The target is a phosphotyrosine protein phosphatase I domain-containing protein from Chloroflexota.

Target sequence: MACYPGTCLPFVTCYDPNGGSTFMANILIVCTANICRSPVAEAILRDRLSNQGLDGWQVGSAGTWASAGQLASYYSVEIMAEQDLDITGHTSKPVDDKLLGESDLILCMELGHVEALKTEFPQYTSRIYPLSEMTGQLYSIHDPYGEPRPAYEKMVAELTQLIEDGLPRIIKLARNNEEKRLDGKGD

Starting minibinder sequence: MEPAEILSERGGRYLLGRGDRYTYVLLDIEELRAYIYQSDRPPESEEEVEEEFVDYVPFESREELVRFLKHLRRIGFISDEVFERLLEAL

Predicted complex (target, then binder):
């Protein structure tokens, strides 16, 4: 550690290889109603980012056809609680320009969500991906809405695997897009 | 926020809510299902809940329904008194 007498307090570049503590990227998870899938993915991603030391990163979720203020689906809450992740405080919200504009990476449950968002908000196209693409795949995650618990179990297991396997790419894309936004080159 | 009350009870179906709450639950202990309704105003009927619900929870067993009731109590939606009343009806 190089300590620069009398002036070292604000600029210790020799020991700050990232130019600060951590980047403060914003990630938005999108599904249709924002009650079954995206609240689950939000909670899992937030937890896994924390495990990587990225506690300052923000994760939220929204829906392409959501009403504001709806609770997460019961089975989503129950299964997540069994994994020690509490989503009882979730309230749904619709996607809008403000949420998208604040987001460095937008991860959608379905391919149709990706296409709808790019069509309505073409200015954010470079930030919008299906979650499955984070592992090199390209498919839509099934909506368990109205089905019994096993459908939700399958959905939670699938989202867990996608987020864990895709985490390096999620972090890289979100970090790169944050850097572009801060440099004034992002969308 | 005050716990929800049993607003109506008919044929194994219980409407849970309060006029100043956003969430209402229509619980059907005979068919093992629940409908979650959310609005700025109380539903006018059970039919409205069944047509306008935001979440539908089919239970595969009475044990799953009991876990649902425990959840409603844990989050403060229903009181211990309402919980015991519904449990007794099962």
């Amino acid at each position: 550690m190089a300590c620069y007498p009398g002036t070292c307090l604000p600029f210790v570049t020799c020991y700050d290889p990232n130019g600060g503590s951590t980047f403060m990227a914003n990630i938005l998870i999108v599904c249709t109603a924002n009650i079954c899938r995206s609240p689950v993915a939000e909670a899992i991603l937030r937890d896994r980012l924390s495990n990587q030391g990225l506690d300052g990163w923000q994760v939220g979720s929204a829906g392409t056809w959501a009403s504001a203020g709806q609770l997460a689906s019961y089975y989503s809450v129950e299964i997540m609680a069994e994994q020690d992740l509490d989503i009882t405080g979730h309230t749904s919200k619709p996607v809008d320009d403000k949420l998208l504009g604040e987001s460095d990476l937008i991860l959608c449950m379905e391919l149709g969500h990706v296409e709808a968002l790019k069509t309505e908000f073409p200015q954010y196209t470079s930030r919008i991906y299906p979650l499955s693409e984070m592992t090199g795949q390209l498919y839509s995650i099934h909506d368990p809405y109205g089905e019994p618990r096993p459908a939700y179990e399958k959905m939670v297991a699938e989202l867990t695997q996608l987020i864990e396997d895709g985490l390096p790419r999620i972090i890289k894309l979100a970090r790169n897009n944050e850097e572009k936004r801060l440099d004034g080159k992002g969308d | 926020m005050e716990p929800a009350e049993i607003l109506s009870e008919r044929g194994g179906r219980y409407l849970l809510g309060r006029g100043d709450r956003y969430t209402y639950v229509l619980l059907d202990i005979e068919e093992l299902r629940a409908y979650i309704y959310q609005s700025d105003r109380p539903p006018e009927s059970e039919e409205e809940v069944e047509e306008e619900f935001v979440d539908y929870v089919p239970f595969e067993s009475r044990e799953e329904l009991v876990r649902f009731l425990k959840h409603l109590r844990r989050i403060g939606f229903i009181s211990d008194e309402v919980f015991e009343r519904l449990l007794e009806a099962l």

No binding was measured; every structure and outcome here is a computed prediction.

The first candidate carries T23->G/F59->Q, which in this model appears to leave the binder far worse at binding the target. Binder T23, on strand 3, only grazes target L71, and binder F59, on strand 5, only grazes target Y74 and Y75, yet after the replacements the binder cannot be placed with confidence. Glycine is a poor strand former and glutamine a poor substitute for an aromatic ring, so the damage may lie in the binder's own fold. The starting design remains the incumbent.

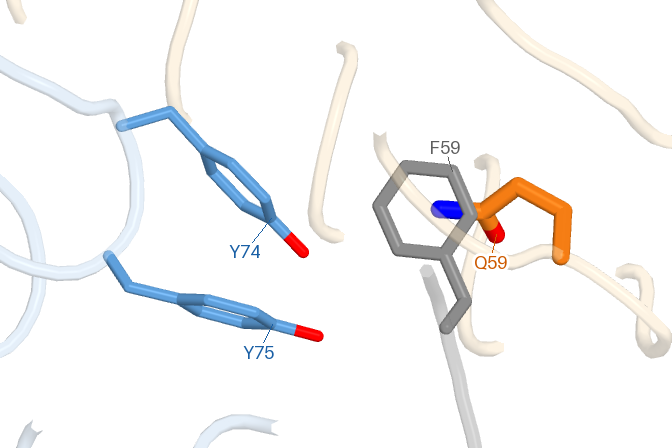
Binder F59->Q beside target Y74 and Y75, with the old side chain in gray, the new one in orange and the target residues in blue. Only one of the repeated predictions is pictured each time, with dashes for its possible hydrogen bonds; the text counts only contacts that most of the models share.

If the binder undergoes P58->V, its complex with the target is predicted to form less readily. The proline, on strand 5, rests against target G146, E147 and P148, while its backbone hydrogen bonds to target Y75. Valine keeps that bond and the contacts with E147 and P148 but loses G146, which suggests a looser fit against this target loop. The incumbent stays.

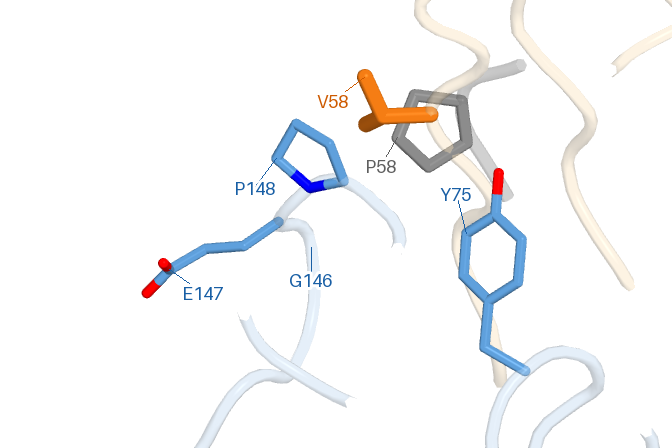
Binder P58->V with target Y75, G146, E147 and P148.

With P58->N at the same position, the prediction is for a much worse binder. Where valine preserves most of the proline's contacts, asparagine yields no reliable pose at all. A polar amide is probably ill suited to lying against the flat backbone and proline ring of this target loop, and the replacement is dropped.

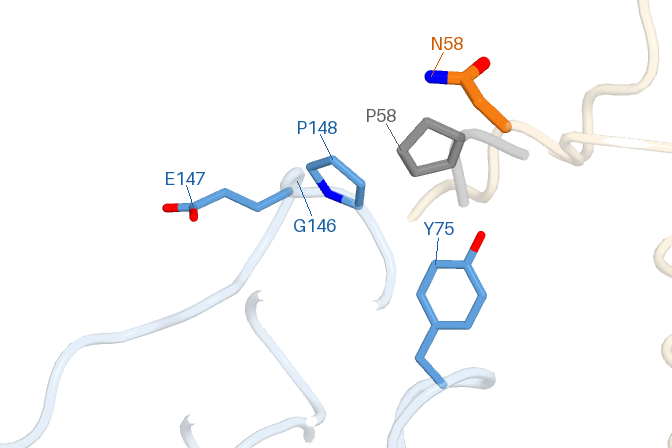
Binder P58->N with target Y75 and the loop from G146 to P148.

E60->F, in the loop after strand 5, appears to leave the modelled binding about where it was. Glutamate and phenylalanine both lie against target P148 and P150, so the ring finds no new partner. Elsewhere, binder Y22 loses its hydrogen bond to the backbone of target A68 and its contact with target G69. Position 60 seems tolerant of quite different chemistry, and the incumbent keeps its glutamate.

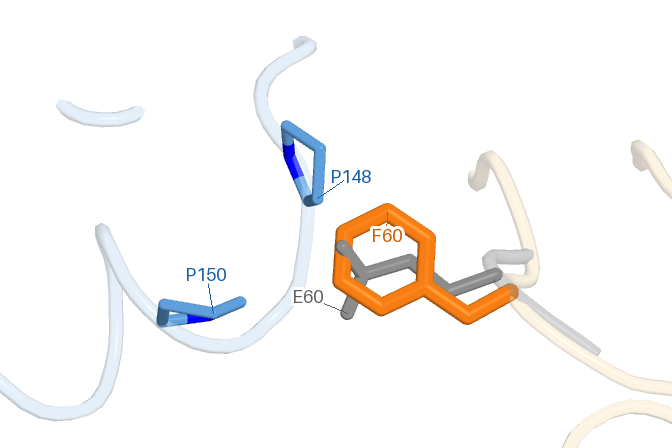
Binder E60->F beside target P148 and P150.

Given D55->E/P58->V, the complex is expected to form far less readily. Binder D55, on strand 5, hydrogen bonds to target S73 and to the backbone of target Y74, where a loop runs into a helix. The candidate has no dependable pose and is set aside. Since P58->V alone costs less, the longer acid at 55 probably adds to the damage.

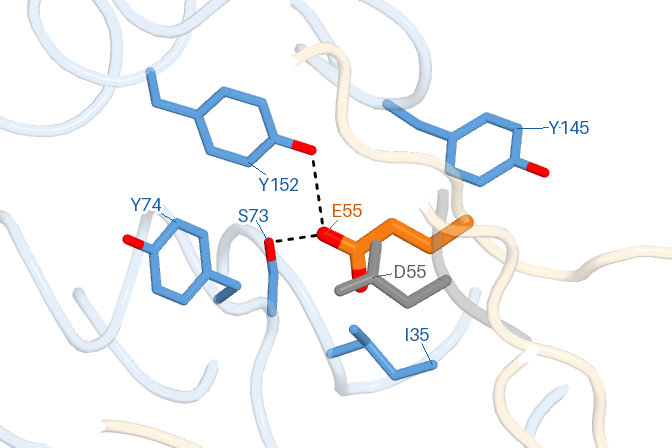
Binder D55->E among target I35, S73, Y74, Y145 and Y152.

The pair D55->A/P58->N is also computed to give a much worse binder. Alanine has no side-chain oxygens to offer target S73 and Y74, and the model settles on no convincing complex. However, P58->N does that by itself, so this candidate says little about alanine. Neither replacement is kept.

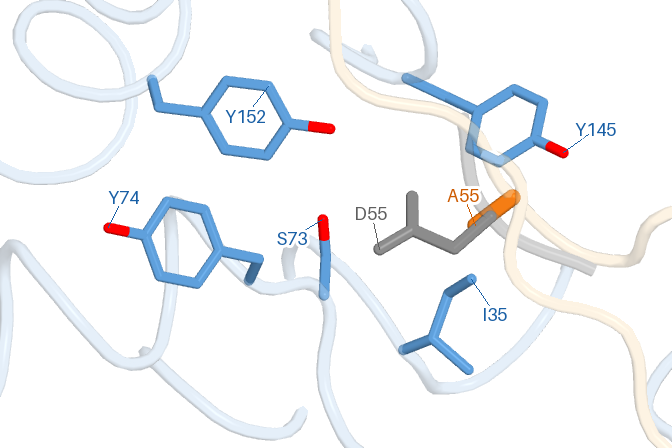
Binder D55->A, laid onto the incumbent's pose, with target I35, S73, Y74, Y145 and Y152.

In this model, V54->F/Y56->T appears to leave the binder better at binding the target. Both positions are on strand 5. Phenylalanine keeps the valine's contact with target Q70 and its backbone hydrogen bond to target Y145, and also reaches target I35, which binder D55 now touches too. Threonine only skims target Y145 and G146, where tyrosine lay against G146. Binder Y22 loses its hold on target A68 and G69, and binder D55 its bond to the target Y74 backbone. Greater hydrophobic coverage at 54 may outweigh these losses, or the smaller residue at 56 may let the strand settle. This candidate becomes the incumbent.

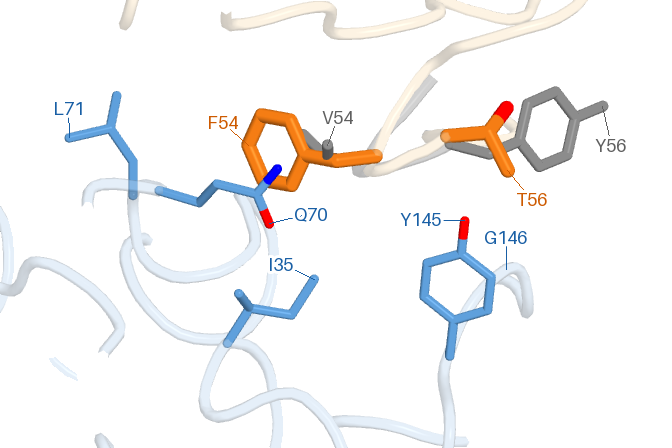
Binder V54->F/Y56->T with target I35, Q70, L71, Y145 and G146.

If that incumbent undergoes Y22->M/E64->K, the predicted complex forms far less readily. Binder Y22, in a loop, by now only brushes target G69, whereas binder E64, on helix 2, hydrogen bonds to target Y75. Neither new residue makes a lasting contact. Binder D55 leaves target I35, binder F68 loses its backbone bond to target Y74, and binder R67 ends up near the like charge of target R149. The charge reversal is the likelier cause, though it is not tested alone, and both replacements are discarded.

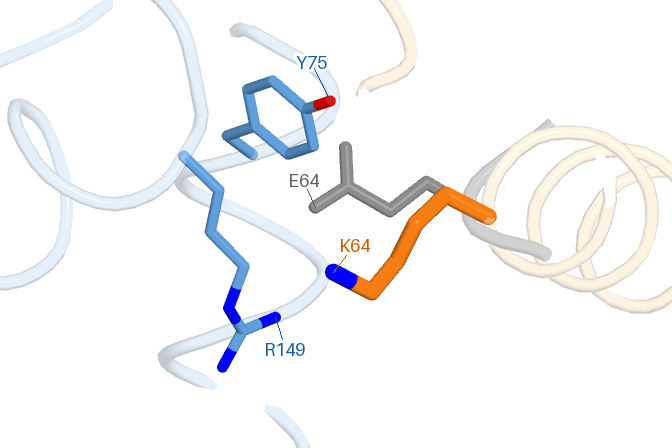
Binder E64->K with target Y75 and R149.

On its own, D55->E reads in the prediction as a much worse binder. Glutamate retains the hydrogen bond to target S73 and the packing against target S73 and Y145, and it trades contact with target I35 for a bond to the target Y74 backbone. These contacts hardly explain so large a drop; the extra methylene may fit only with strain. Aspartate stays.

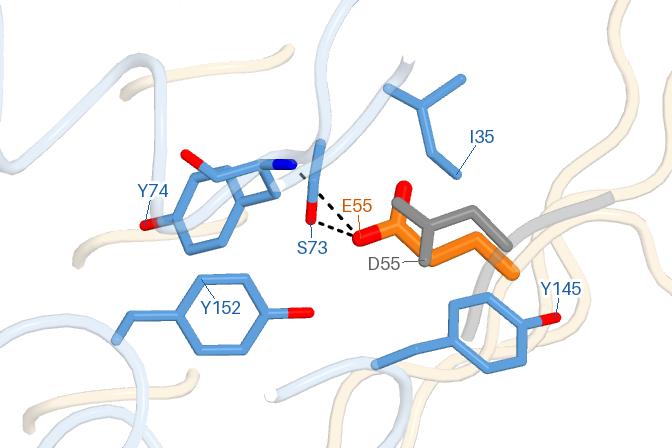
Binder D55->E surrounded by target I35, S73, Y74, Y145 and Y152.

F54->L/T56->Y appears to leave the modelled binding far weaker. Leucine touches target I35 and Q70 and keeps the backbone bond to target Y145, as phenylalanine does, while the restored tyrosine again lies on target G146. Binder D55 regains its bond to the target Y74 backbone and loses target I35. Leucine may fill the site less well than a ring, or tyrosine may crowd the strand, but the pair does not separate these ideas. The incumbent retains F54 and T56.

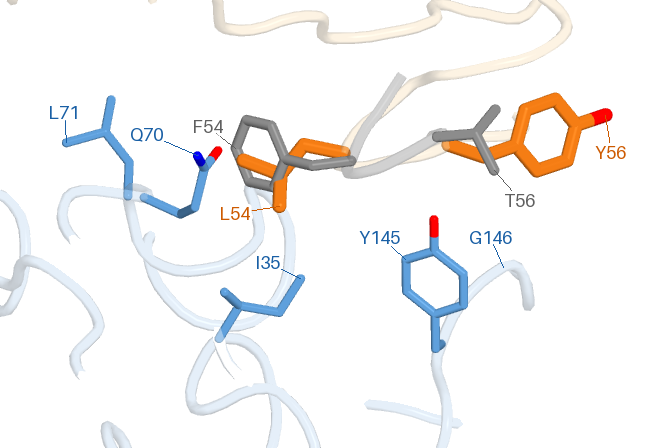
Binder F54->L/T56->Y with target I35, Q70, L71, Y145 and G146.

With F68->E on helix 2, the complex is expected to form more readily. Phenylalanine leans on target Y74 and hydrogen bonds to it through the backbone; glutamate still leans on it but bonds through its side chain. Binder I36 now meets target Y74 as well, binder D55 recovers its bond to that residue's backbone, and binder T56 settles onto target Y145. Against this, the new acid sits near the like charge of target E78, binder R67 loses its salt bridge to E78, and binder D55 leaves target I35. Enclosing the tyrosine more fully, with a carboxylate suited to its hydroxyl, plausibly outweighs those costs. This is the new incumbent.

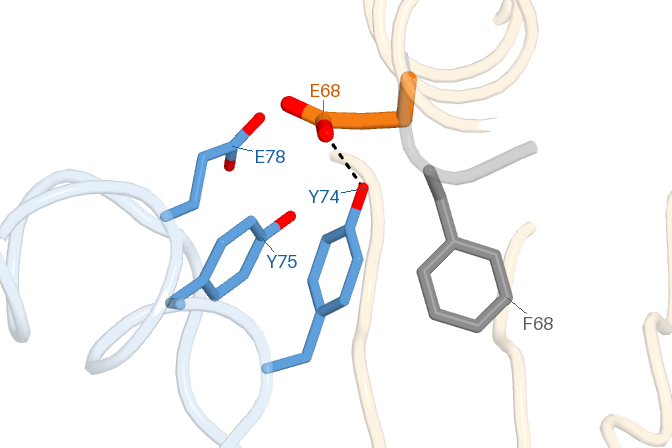
Binder F68->E with target Y74, Y75 and E78.

The computed verdict on D55->R/V57->F is a much worse binder. In the incumbent, binder D55 bonds to target S73 and Y74, and binder V57 nestles against target Y74 and Y75. With both enlarged, no trustworthy pose emerges. The middle of strand 5 probably has little spare room, and arginine cannot accept hydrogen bonds as aspartate does, but either replacement could be responsible. Neither goes forward.

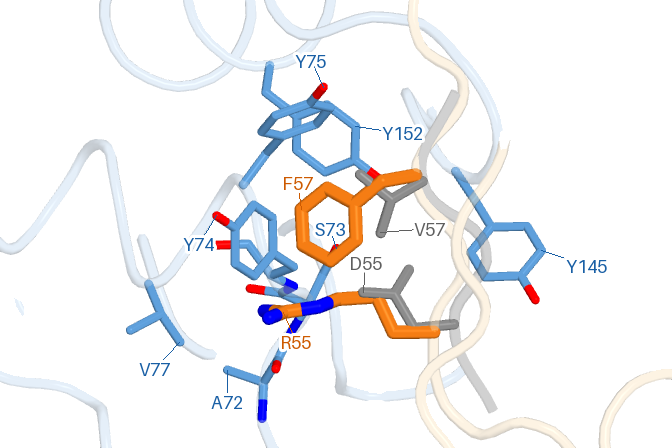
Binder D55->R/V57->F, laid onto the incumbent's pose, with target A72, S73, Y74, Y75, V77, Y145 and Y152.

In this model, E64->K/E68->K appears to leave the binder far worse at engaging the target. Binder E64 and E68 hydrogen bond to target Y75 and Y74 respectively, and with lysines there the binder's placement becomes uncertain. A positive charge at 68 might seem a natural match for target E78, but this face of helix 2 apparently does better offering acceptors to the tyrosines. The share of each lysine is unresolved, and both glutamates stay.

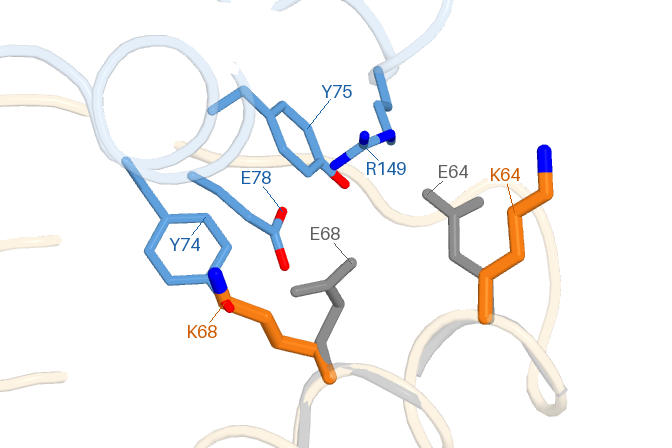
Binder E64->K/E68->K, laid onto the incumbent's pose, with target Y74, Y75, E78 and R149.

If the present incumbent undergoes D55->E, its complex is again predicted to form far less readily. Glutamate preserves the bonds to target S73 and the target Y74 backbone and adds packing against target Y74 and Y145, while binder T56 loses its contact with Y145. The longer side chain may be nudging the strand away. Aspartate is kept, and its advantage in both backgrounds suggests that length matters here even when the charge is unchanged.

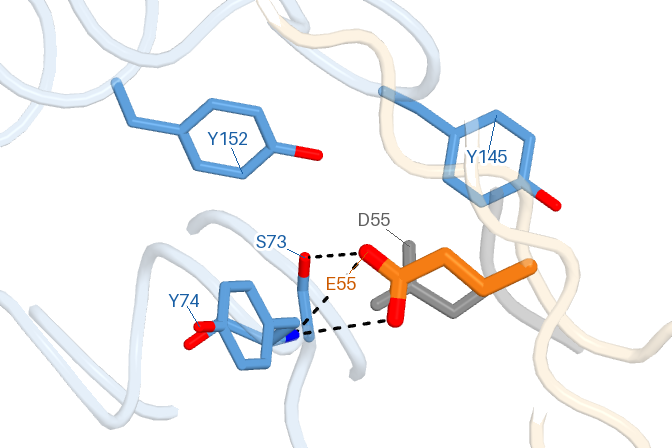
Binder D55->E with target S73, Y74, Y145 and Y152.

Q38->I/H71->N comes out of the prediction as a much worse binder. Binder Q38, on strand 4, hydrogen bonds to the backbone of target G69 and L71; isoleucine cannot, and merely grazes target Q70. On helix 2, asparagine exchanges the histidine's packing against target Y74 for hydrogen bonds to target Y74 and E78. The binder shifts on the target, and its T56 leaves target Y145. Loss of the glutamine anchor is the likelier explanation, and the incumbent stands.

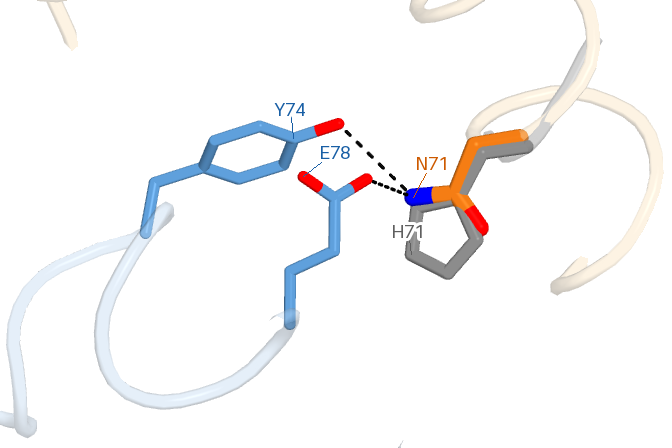
Binder H71->N with target Y74 and E78.

P58->V/H71->N appears, in this model, to leave the binder better at binding the target. Valine keeps the backbone bond to target Y75 and the contact with target P148, giving up target G146 and E147. Asparagine again bonds to target Y74 and E78 where histidine only packed against Y74, and binder E68 gains contact with target Y75. Because valine alone is unfavorable in the starting design, the asparagine plausibly supplies the gain, which would also implicate Q38->I in the previous candidate. Still, H71->N is never tested alone, and valine may behave differently in this background. Both replacements are kept.

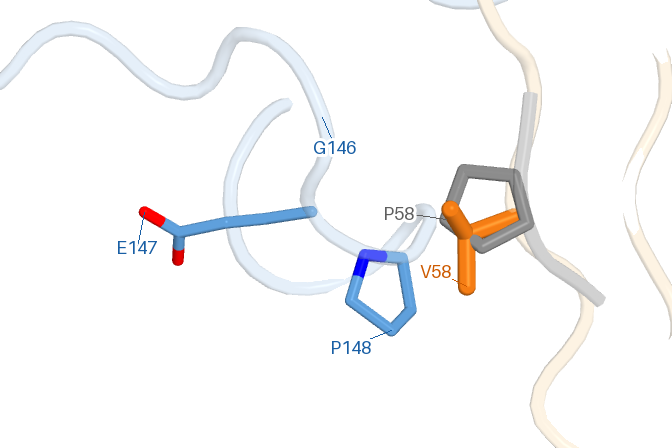
Binder P58->V with target G146, E147 and P148.

That candidate is the best overall. It differs from the start by V54->F/Y56->T/P58->V/F68->E/H71->N, is predicted to bind far better, and has a confidently modelled interface.

Final sequence: MEPAEILSERGGRYLLGRGDRYTYVLLDIEELRAYIYQSDRPPESEEEVEEEFFDTVVFESREELVRELKNLRRIGFISDEVFERLLEAL

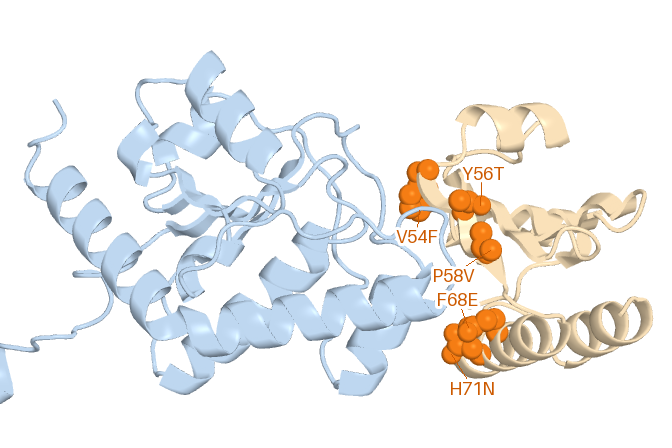
The whole final complex, with the target in pale blue, the binder in pale orange and the side chains that differ from the start as orange spheres.

The predictions favor a binder that surrounds target Y74 and Y75 with both packing and polar partners. Binder I36, V57 and L72 supply the nonpolar surface, while binder E68 and N71 hydrogen bond to target Y74, with N71 also reaching target E78. Binder E64 is best left acidic, although its bond to target Y75 is absent from the final model. On strand 4, binder position 38 seems to need a side chain such as glutamine that can bond to the backbone of target G69 and L71.

Along binder strand 5, the clearest predicted preference is for a short aspartate at 55, facing target S73 and the Y74 backbone. Around it, the favored combination is an aromatic ring at 54 with a small threonine at 56, and compact nonpolar residues at 57 and 58, with backbone bonds from 54 and 58 to target Y145 and Y75. Binder position 60 accepts either glutamate or phenylalanine. The predictions argue directly against lengthening the acid at 55 or placing asparagine at 58. From paired replacements only, they also argue against bulk at 57, isoleucine at 38, lysines at 64 and 68, and disturbing binder T23 and F59, which may support the fold behind the interface.